Engineer: Our nanobody covers a surface made mostly of β-strands on (3R)-hydroxymyristoyl-ACP dehydratase from Burkholderiales genera incertae sedis.

The target: MKTEAPIPAYRADHPAFDGHFPGNPIVPGVLLLDAAVHAACGDTPLRIDSAKFLGVVRPDEPLTLQLTQRGERQDFALAQGERAVAAGTFAPLPAAPSST

The starting nanobody: QVQLVESGGGLVQAGGSLRLSCAASRSIDNILPMGWYRQAPGKQRELVADITDSGSTSYADSVKGRFTIARDNAKNTAYLQMNSLKPEDTAVYYCNALIVTVRFTDLWGQGTQVTVSS

The two are predicted to dock like this:
């Protein structure tokens, strides 16, 4: 099952851009991962089993997060318009199989 | 257009071993997980094992300790080593890969028959 969620744009005045290339602001990869985790599970923590950074994220442009479930793990992809910017895999933290 | 090519299936006696291979028909940078599913007659397709591009693995409980998944990212190839095979492992085994361009695309192999005789 695949789902999509919007992620709000990073405004050009976001503190993450301070000192990150005058005249060429970019979003650090760790912020992209944090945004993807929050959108995937809210406050429930996940483990990141894989992450690839595929392109630069620009300010003032929204992102789209895709999620798909694969067994107990989720695969994610972030895009900005038609540009893929990150992808990877989330896994549940150790308590997931205790439903019985 | 990328295709997955499977090999290594066949007939084997219980207790035996087989190694399945699954290769992408051309090199792609954006293959995320690769995995193996199986479907026995009259049953639903089930995930057997998967492996992320970083090498993190996961297995179905029914195969843990007997099957090992590995991948060679340079060759875009996944391998499933199946040891201590049981008749209940008899199924068509399908390779799957998830590709990311802008959106997810699932690739599937055509399937390879594994038959375990007692």
């Amino acid at each position: 099952m695949k789902t999509e969620a919007p992620i709000p744009a990073y405004r050009a005045d976001h503190p993450a851009f301070d000192g990150h290339f005058p005249g060429n602001p970019i979003v650090p990869g760790v912020l992209l991962l944090d945004a993807a985790v929050h959108a995937a599970c809210g406050d429930t923590p996940l483990r990141i089993d894989s992450a690839k950074f595929l392109g630069v994220v620009r300010p003032d442009e929204p992102l789209t997060l895709q999620l798909t479930q694969r067994g107990e793990r989720q695969d994610f992809a972030l895009a900005q318009g038609e540009r893929a910017v990150a992808a990877g895999t989330f896994a549940p933290l150790p308590a997931a199989p205790s439903s019985t | 257009q990328v295709q997955l090519v499977e090999s290594g299936g066949g007939l084997v006696q219980a207790g035996g071993s087989l190694r399945l291979s699954c290769a992408a028909s051309r090199s792609i940078d954006n293959i995320l997980p690769m995995g193996w599913y199986r479907q026995a007659p009259g049953k639903q397709r089930e995930l057997v094992a998967d492996i992320t591009d970083s090498g993190s693995t996961s297995y179905a409980d029914s195969v843990k300790g007997r099957f090992t998944i590995a991948r060679d990212n340079a060759k875009n190839t996944a391998y499933l080593q199946m040891n201590s095979l049981k008749p209940e492992d008899t199924a068509v085994y399908y390779c799957n890969a998830l590709i990311v361009t802008v959106r997810f695309t699932d690739l599937w192999g055509q399937g390879t028959q594994v038959t375990v005789s007692s």

How do they meet?

Analyst: CDR2 lies against target D49, S50, K52, R70 and R73, CDR3 covers the strands around target Q66 and A77, and CDR1 adds contacts nearby. Numbering is sequential along each chain, with no antibody scheme. The structures are models, so every effect on binding is a prediction too.

Engineer: Each trial mutates the reference, the best nanobody so far. What happens with P33R/D50T/S54F?

Analyst: It is predicted to be highly damaging, leaving no reliable binding geometry. In CDR2, D50T removes salt bridges to target R70 and R73, while in CDR1, P33R puts a positive charge where proline touches R70. Repulsion is plausible, though the bulky F54 could also contribute.

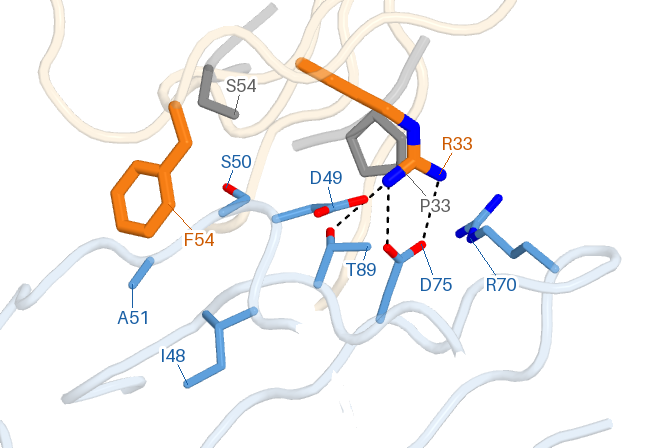
P33R and S54F near target D49, S50 and R70, with old side chains gray, new ones orange and target residues blue. Only one of the repeated predictions is pictured each time, with dashes for its possible hydrogen bonds; the text follows the consensus of the predictions, so the two can differ.

Engineer: And S58A/V102F?

Analyst: The pair is predicted to be neutral, so the reference stays. Position 58 in CDR2 only grazes target R73 either way. In CDR3, F102 keeps valine's contact with target E82 and adds a backbone hydrogen bond to Q66, but binder R103 loses its contacts with target E4 and Q66.

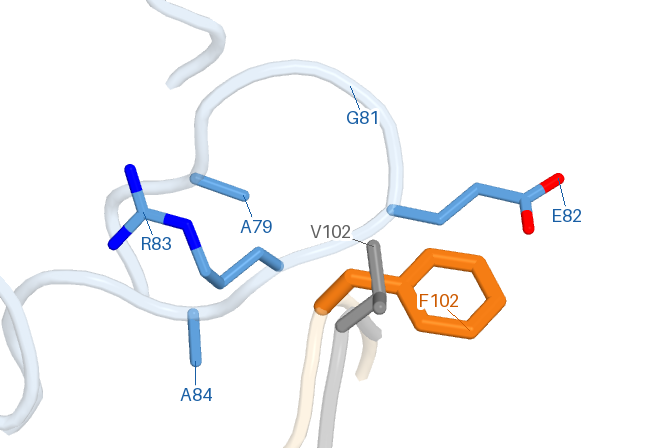
V102F beside target A79, G81 and E82.

Engineer: What about T52V/V102F?

Analyst: This is predicted to strengthen binding and becomes the reference. Swapping threonine's hydroxyl for a methyl extends binder position 52 from target T89 to D49 and S50 as well. F102 behaves as before, while binder D29 loses its backbone bond to target K52. Since V102F brings no net gain alongside S58A, valine is the likelier contributor, though it is never tested alone.

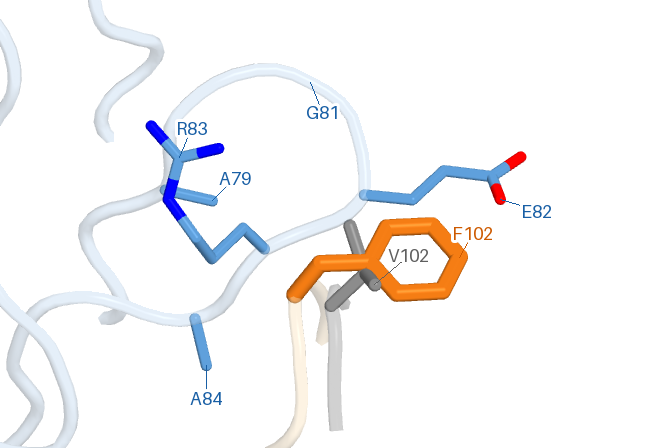
V102F with target E82, R83 and A84.

Engineer: How does P33V/S58A/F104L compare?

Analyst: It is computed to be favorable, and all three mutations carry forward. V33 keeps proline's contact with target R70 but leaves D75. In CDR3, L104 gives up phenylalanine's contacts with target L67 and T68, retains Q66, D75, F76 and A77, and bonds to Q66 through its backbone. A58 remains peripheral. Leucine may fit more comfortably, but the contacts don't explain the gain.

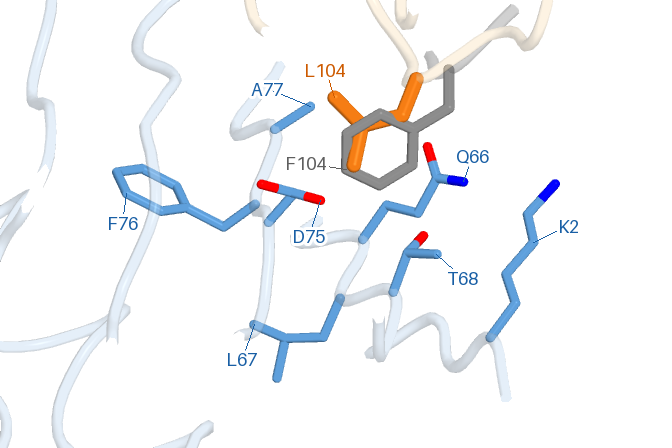
F104L among target Q66, T68, D75, F76 and A77.

Engineer: What does D50W/V100I do?

Analyst: It is predicted to weaken binding sharply, and the model finds no dependable placement. Tryptophan replaces the acid paired with target R70 and R73 with a large neutral ring. Isoleucine enlarges the CDR3 valine resting on target A87. Lost charge pairing or crowding could be responsible.

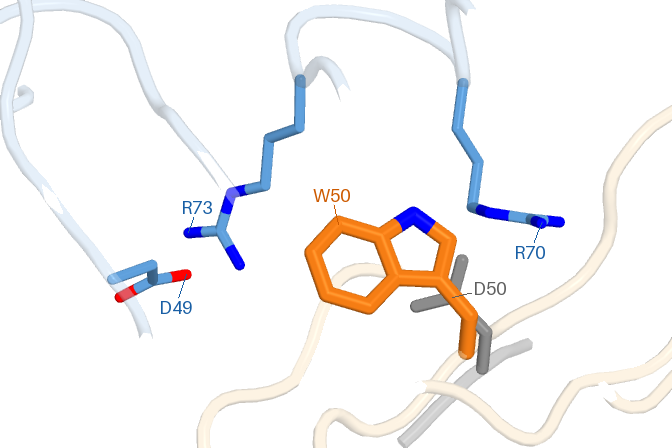
D50W near target D49, R70 and R73.

Engineer: And A58D/L104N?

Analyst: That is predicted to be strongly deleterious. D58, like alanine, hardly reaches target R73. N104 makes hydrogen bonds to target K2, Q66 and F76 but loses leucine's packing across the strands. Even with added salt bridges from binder R103 and D106, polar contacts seem a poor substitute for that nonpolar cover.

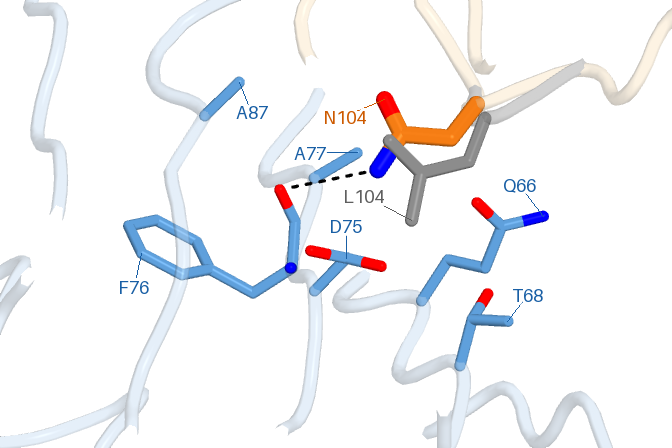
L104N near target Q66, F76 and A77.

Engineer: What comes of R103M/L104I?

Analyst: The predicted effect is harmful. Methionine removes a positive charge close to target K2 but only skims Q66 and A77. I104 keeps the backbone bond to target Q66 while losing its packing there. Branching nearer the backbone may fit less well, although either mutation could carry the cost.

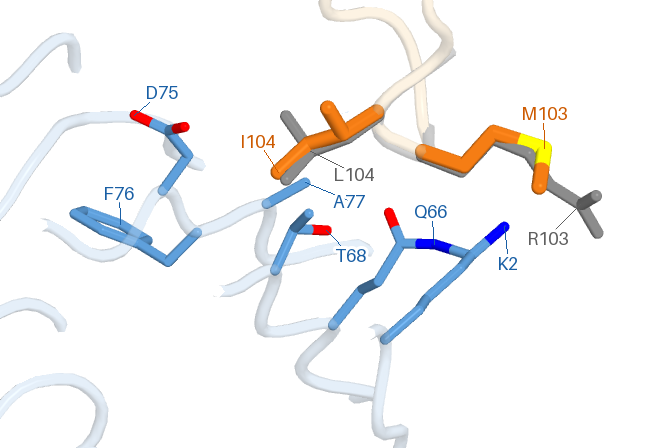
R103M and L104I near target K2, Q66 and A77.

Engineer: How about F102I/L104R?

Analyst: It is computed to be very unfavorable, with no trustworthy complex to inspect. Isoleucine removes the ring lying against target E82, and arginine puts a long, charged chain in leucine's snug site. Target D75 is a possible partner, but burying the charge may cost too much.

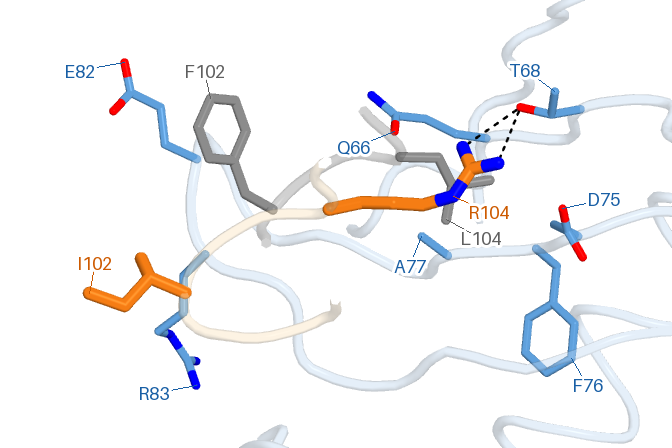
F102I and L104R near target Q66, D75, A77 and E82.

Engineer: What of D50W/V52H?

Analyst: Binding is predicted to weaken greatly. W50 still touches target R70 but forms neither of aspartate's salt bridges. H52 keeps valine's contact with target T89 and adds a hydrogen bond, yet binder D53, S54 and S56 lose their bonds to target S50 and D49. The larger residues may push CDR2 out of position.

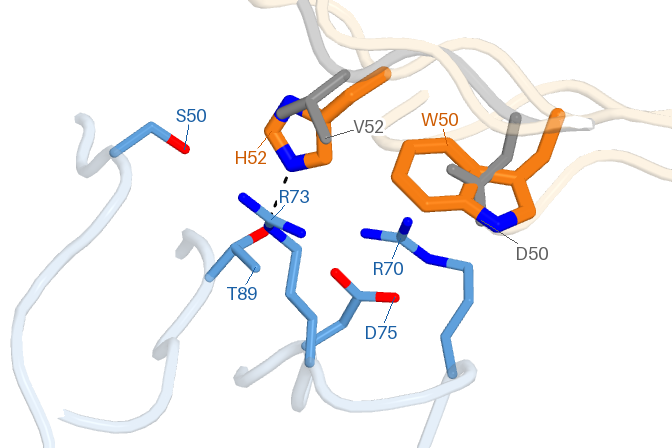
D50W and V52H near target R70, R73 and T89.

Engineer: And L32F/V52A?

Analyst: This pair is predicted to be severely damaging. In CDR1, F32 keeps leucine's contact with target G88 but loses D75. A52 no longer reaches target T89, and binder D53 and S54 again lose hydrogen bonds to target S50 and D49. Valine may be the size that seats this loop, though F32 confounds the comparison.

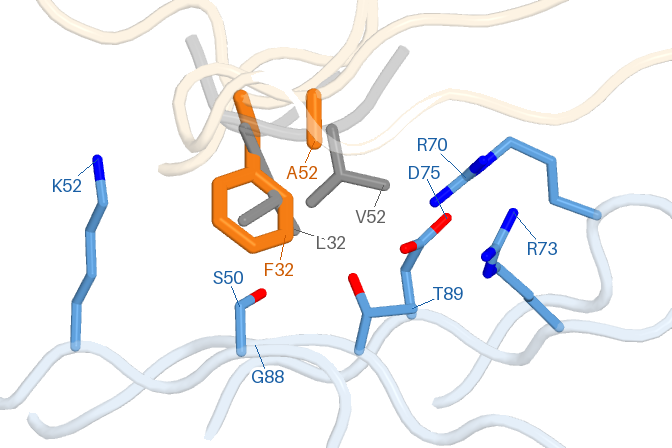
L32F and V52A near target D75, G88 and T89.

Engineer: How does D53G/S56E fare?

Analyst: It is computed to be unfavorable. Glycine gives up aspartate's hydrogen bond to target S50 and salt bridge to K52. E56 loses serine's hydrogen bonds to target D49 and R73 and brings a negative charge close to D49. Both changes plausibly spoil the polar match along CDR2.

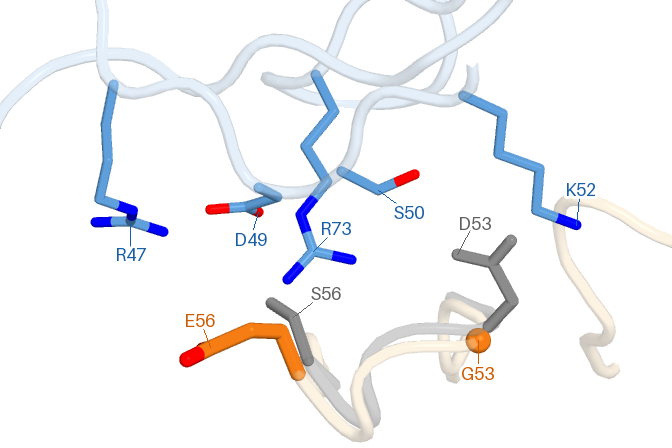
D53G and S56E near target D49, S50, K52 and R73.

Engineer: What happens with T57M/L98V?

Analyst: These are predicted to be beneficial, and they join the reference. M57 in CDR2 brushes target R73 just as threonine does. Shortening L98 in CDR3 to valine leaves only a faint contact with target D75. The contacts offer no clear reason for the improvement.

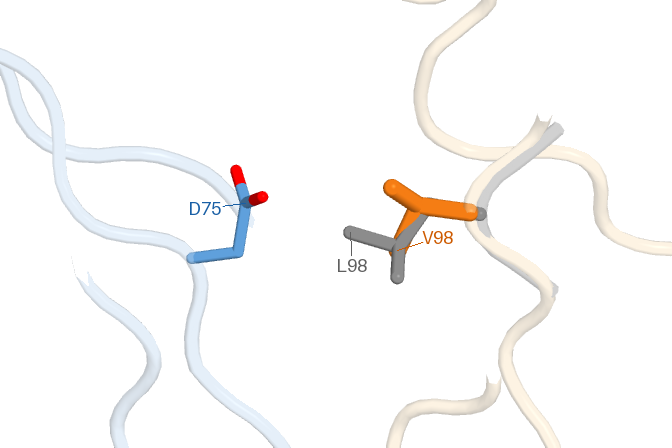
L98V beside target D75.

Engineer: And D53N/S56W?

Analyst: That combination is predicted to be deleterious. N53 preserves the hydrogen bond to target S50 but, being neutral, loses the salt bridge to K52. W56 lies against target R47 and D49 without serine's hydrogen bonds. The added bulk apparently fails to repay the lost polar interactions.

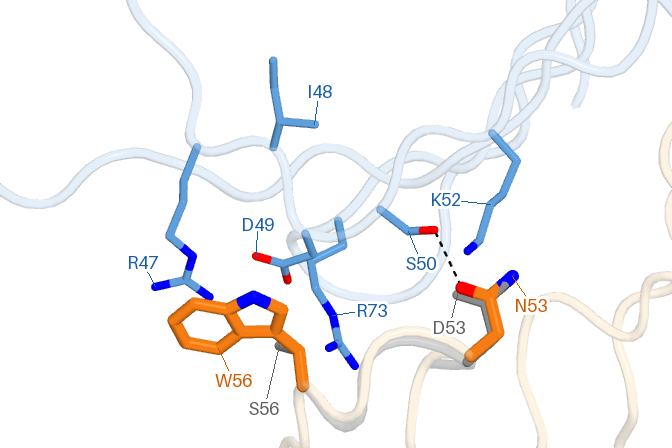
D53N and S56W near target R47, D49, S50 and K52.

Engineer: What about M57F/F102W/L104V?

Analyst: A large weakening of binding is predicted. F57 gains a backbone hydrogen bond to target R73, and W102 stays against E82. V104 trades packing on target Q66 for T68, keeping the backbone bond. Valine may fill the site poorly, but these modest contact changes don't account for so large a loss.

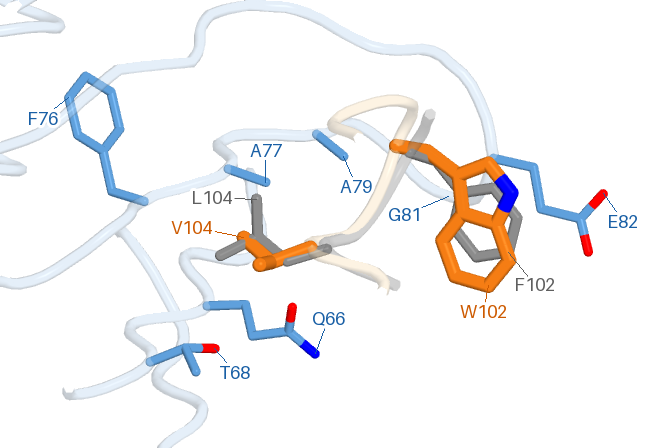
F102W and L104V near target Q66, T68, A77 and E82.

Engineer: How does D50P/D53Y/R103P do?

Analyst: It is predicted to be harmful. P50 drops the salt bridges to target R70 and R73. Y53 trades aspartate's polar contacts for packing against target S50 and K52 and a bond to the A51 backbone. P103 sits closer against target Q66 than arginine does. Binder Y37 and N96 gain hydrogen bonds to target R70, perhaps partly offsetting the missing acids.

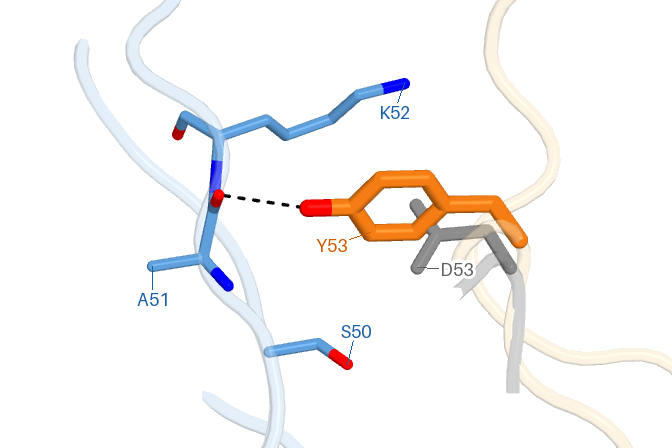
D53Y beside target S50, A51 and K52.

Engineer: And L32Q/L104V?

Analyst: The pair is computed to be unfavorable. Q32 adds hydrogen bonds to target K52 and T89 but loses leucine's contact with D75. V104 reaches target T68 while giving up packing on Q66 and A77. Again, new hydrogen bonds don't seem to compensate for lost leucine packing.

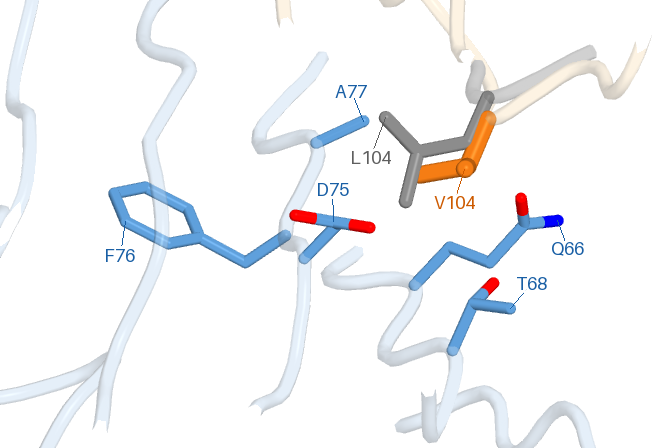
L104V among target Q66, T68, F76 and A77.

Engineer: What does V52T/M57T/F102V give?

Analyst: Restoring these starting residues is predicted to weaken binding. T52 touches target S50 as well as T89, T57 remains at the fringe of R73, and V102 still meets E82. The contacts explain little, but the result supports keeping the replaced residues as a group.

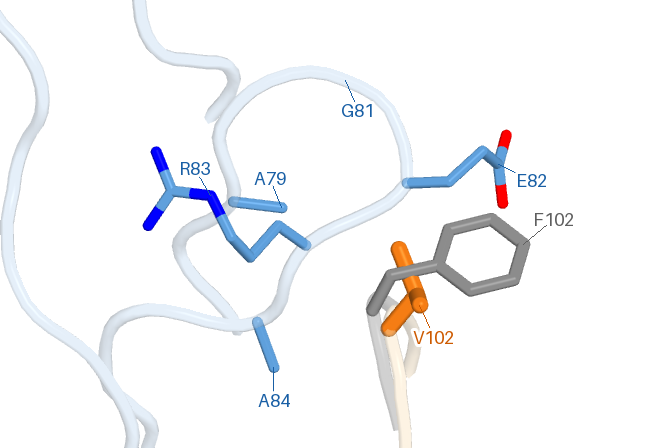
F102V beside target A79, G81 and E82.

Engineer: Which design comes out best overall?

Analyst: The one carrying P33V/T52V/T57M/S58A/L98V/V102F/F104L. It is predicted to bind far better than the start, with a confidently modeled interface.

Its sequence: QVQLVESGGGLVQAGGSLRLSCAASRSIDNILVMGWYRQAPGKQRELVADIVDSGSMAYADSVKGRFTIARDNAKNTAYLQMNSLKPEDTAVYYCNAVIVTFRLTDLWGQGTQVTVSS

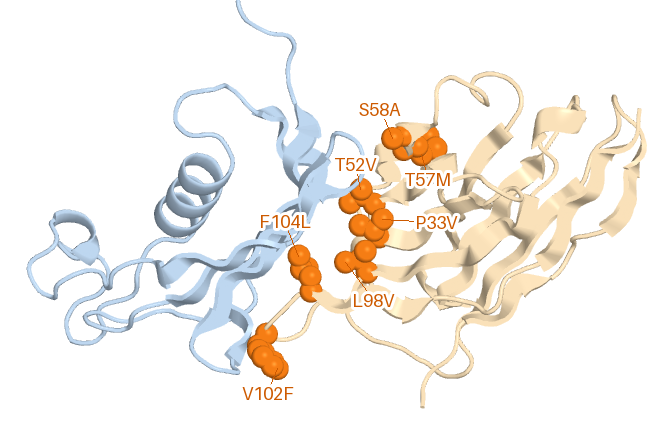
The whole final complex, with the target pale blue, the binder pale orange and side chains that differ from the start as orange spheres.

Engineer: So what does this target want from a binder?

Analyst: The predictions favor a polar CDR2 flanked by nonpolar packing, though the grouped mutations make individual preferences tentative. On the polar side, they favor binder D50 facing target R70 and R73, binder D53 facing target S50 and K52, and small serines at 54 and 56 bonding to target D49. Binder D106 adds a salt bridge to target K2.

For packing, they favor leucine at binder position 104 across target Q66, D75, F76 and A77, and leucine at 32 over target D75 and G88. Valines at binder 33, 52 and 100 meet target R70, T89 and A87 respectively, and binder F102 rests on target E82.

They argue against removing the CDR2 acids, putting bulky rings at binder 50, 54 or 56, shrinking or enlarging V52, and making 104 polar, charged or β-branched. Extra hydrogen bonds are not expected to help when they cost existing packing or salt bridges.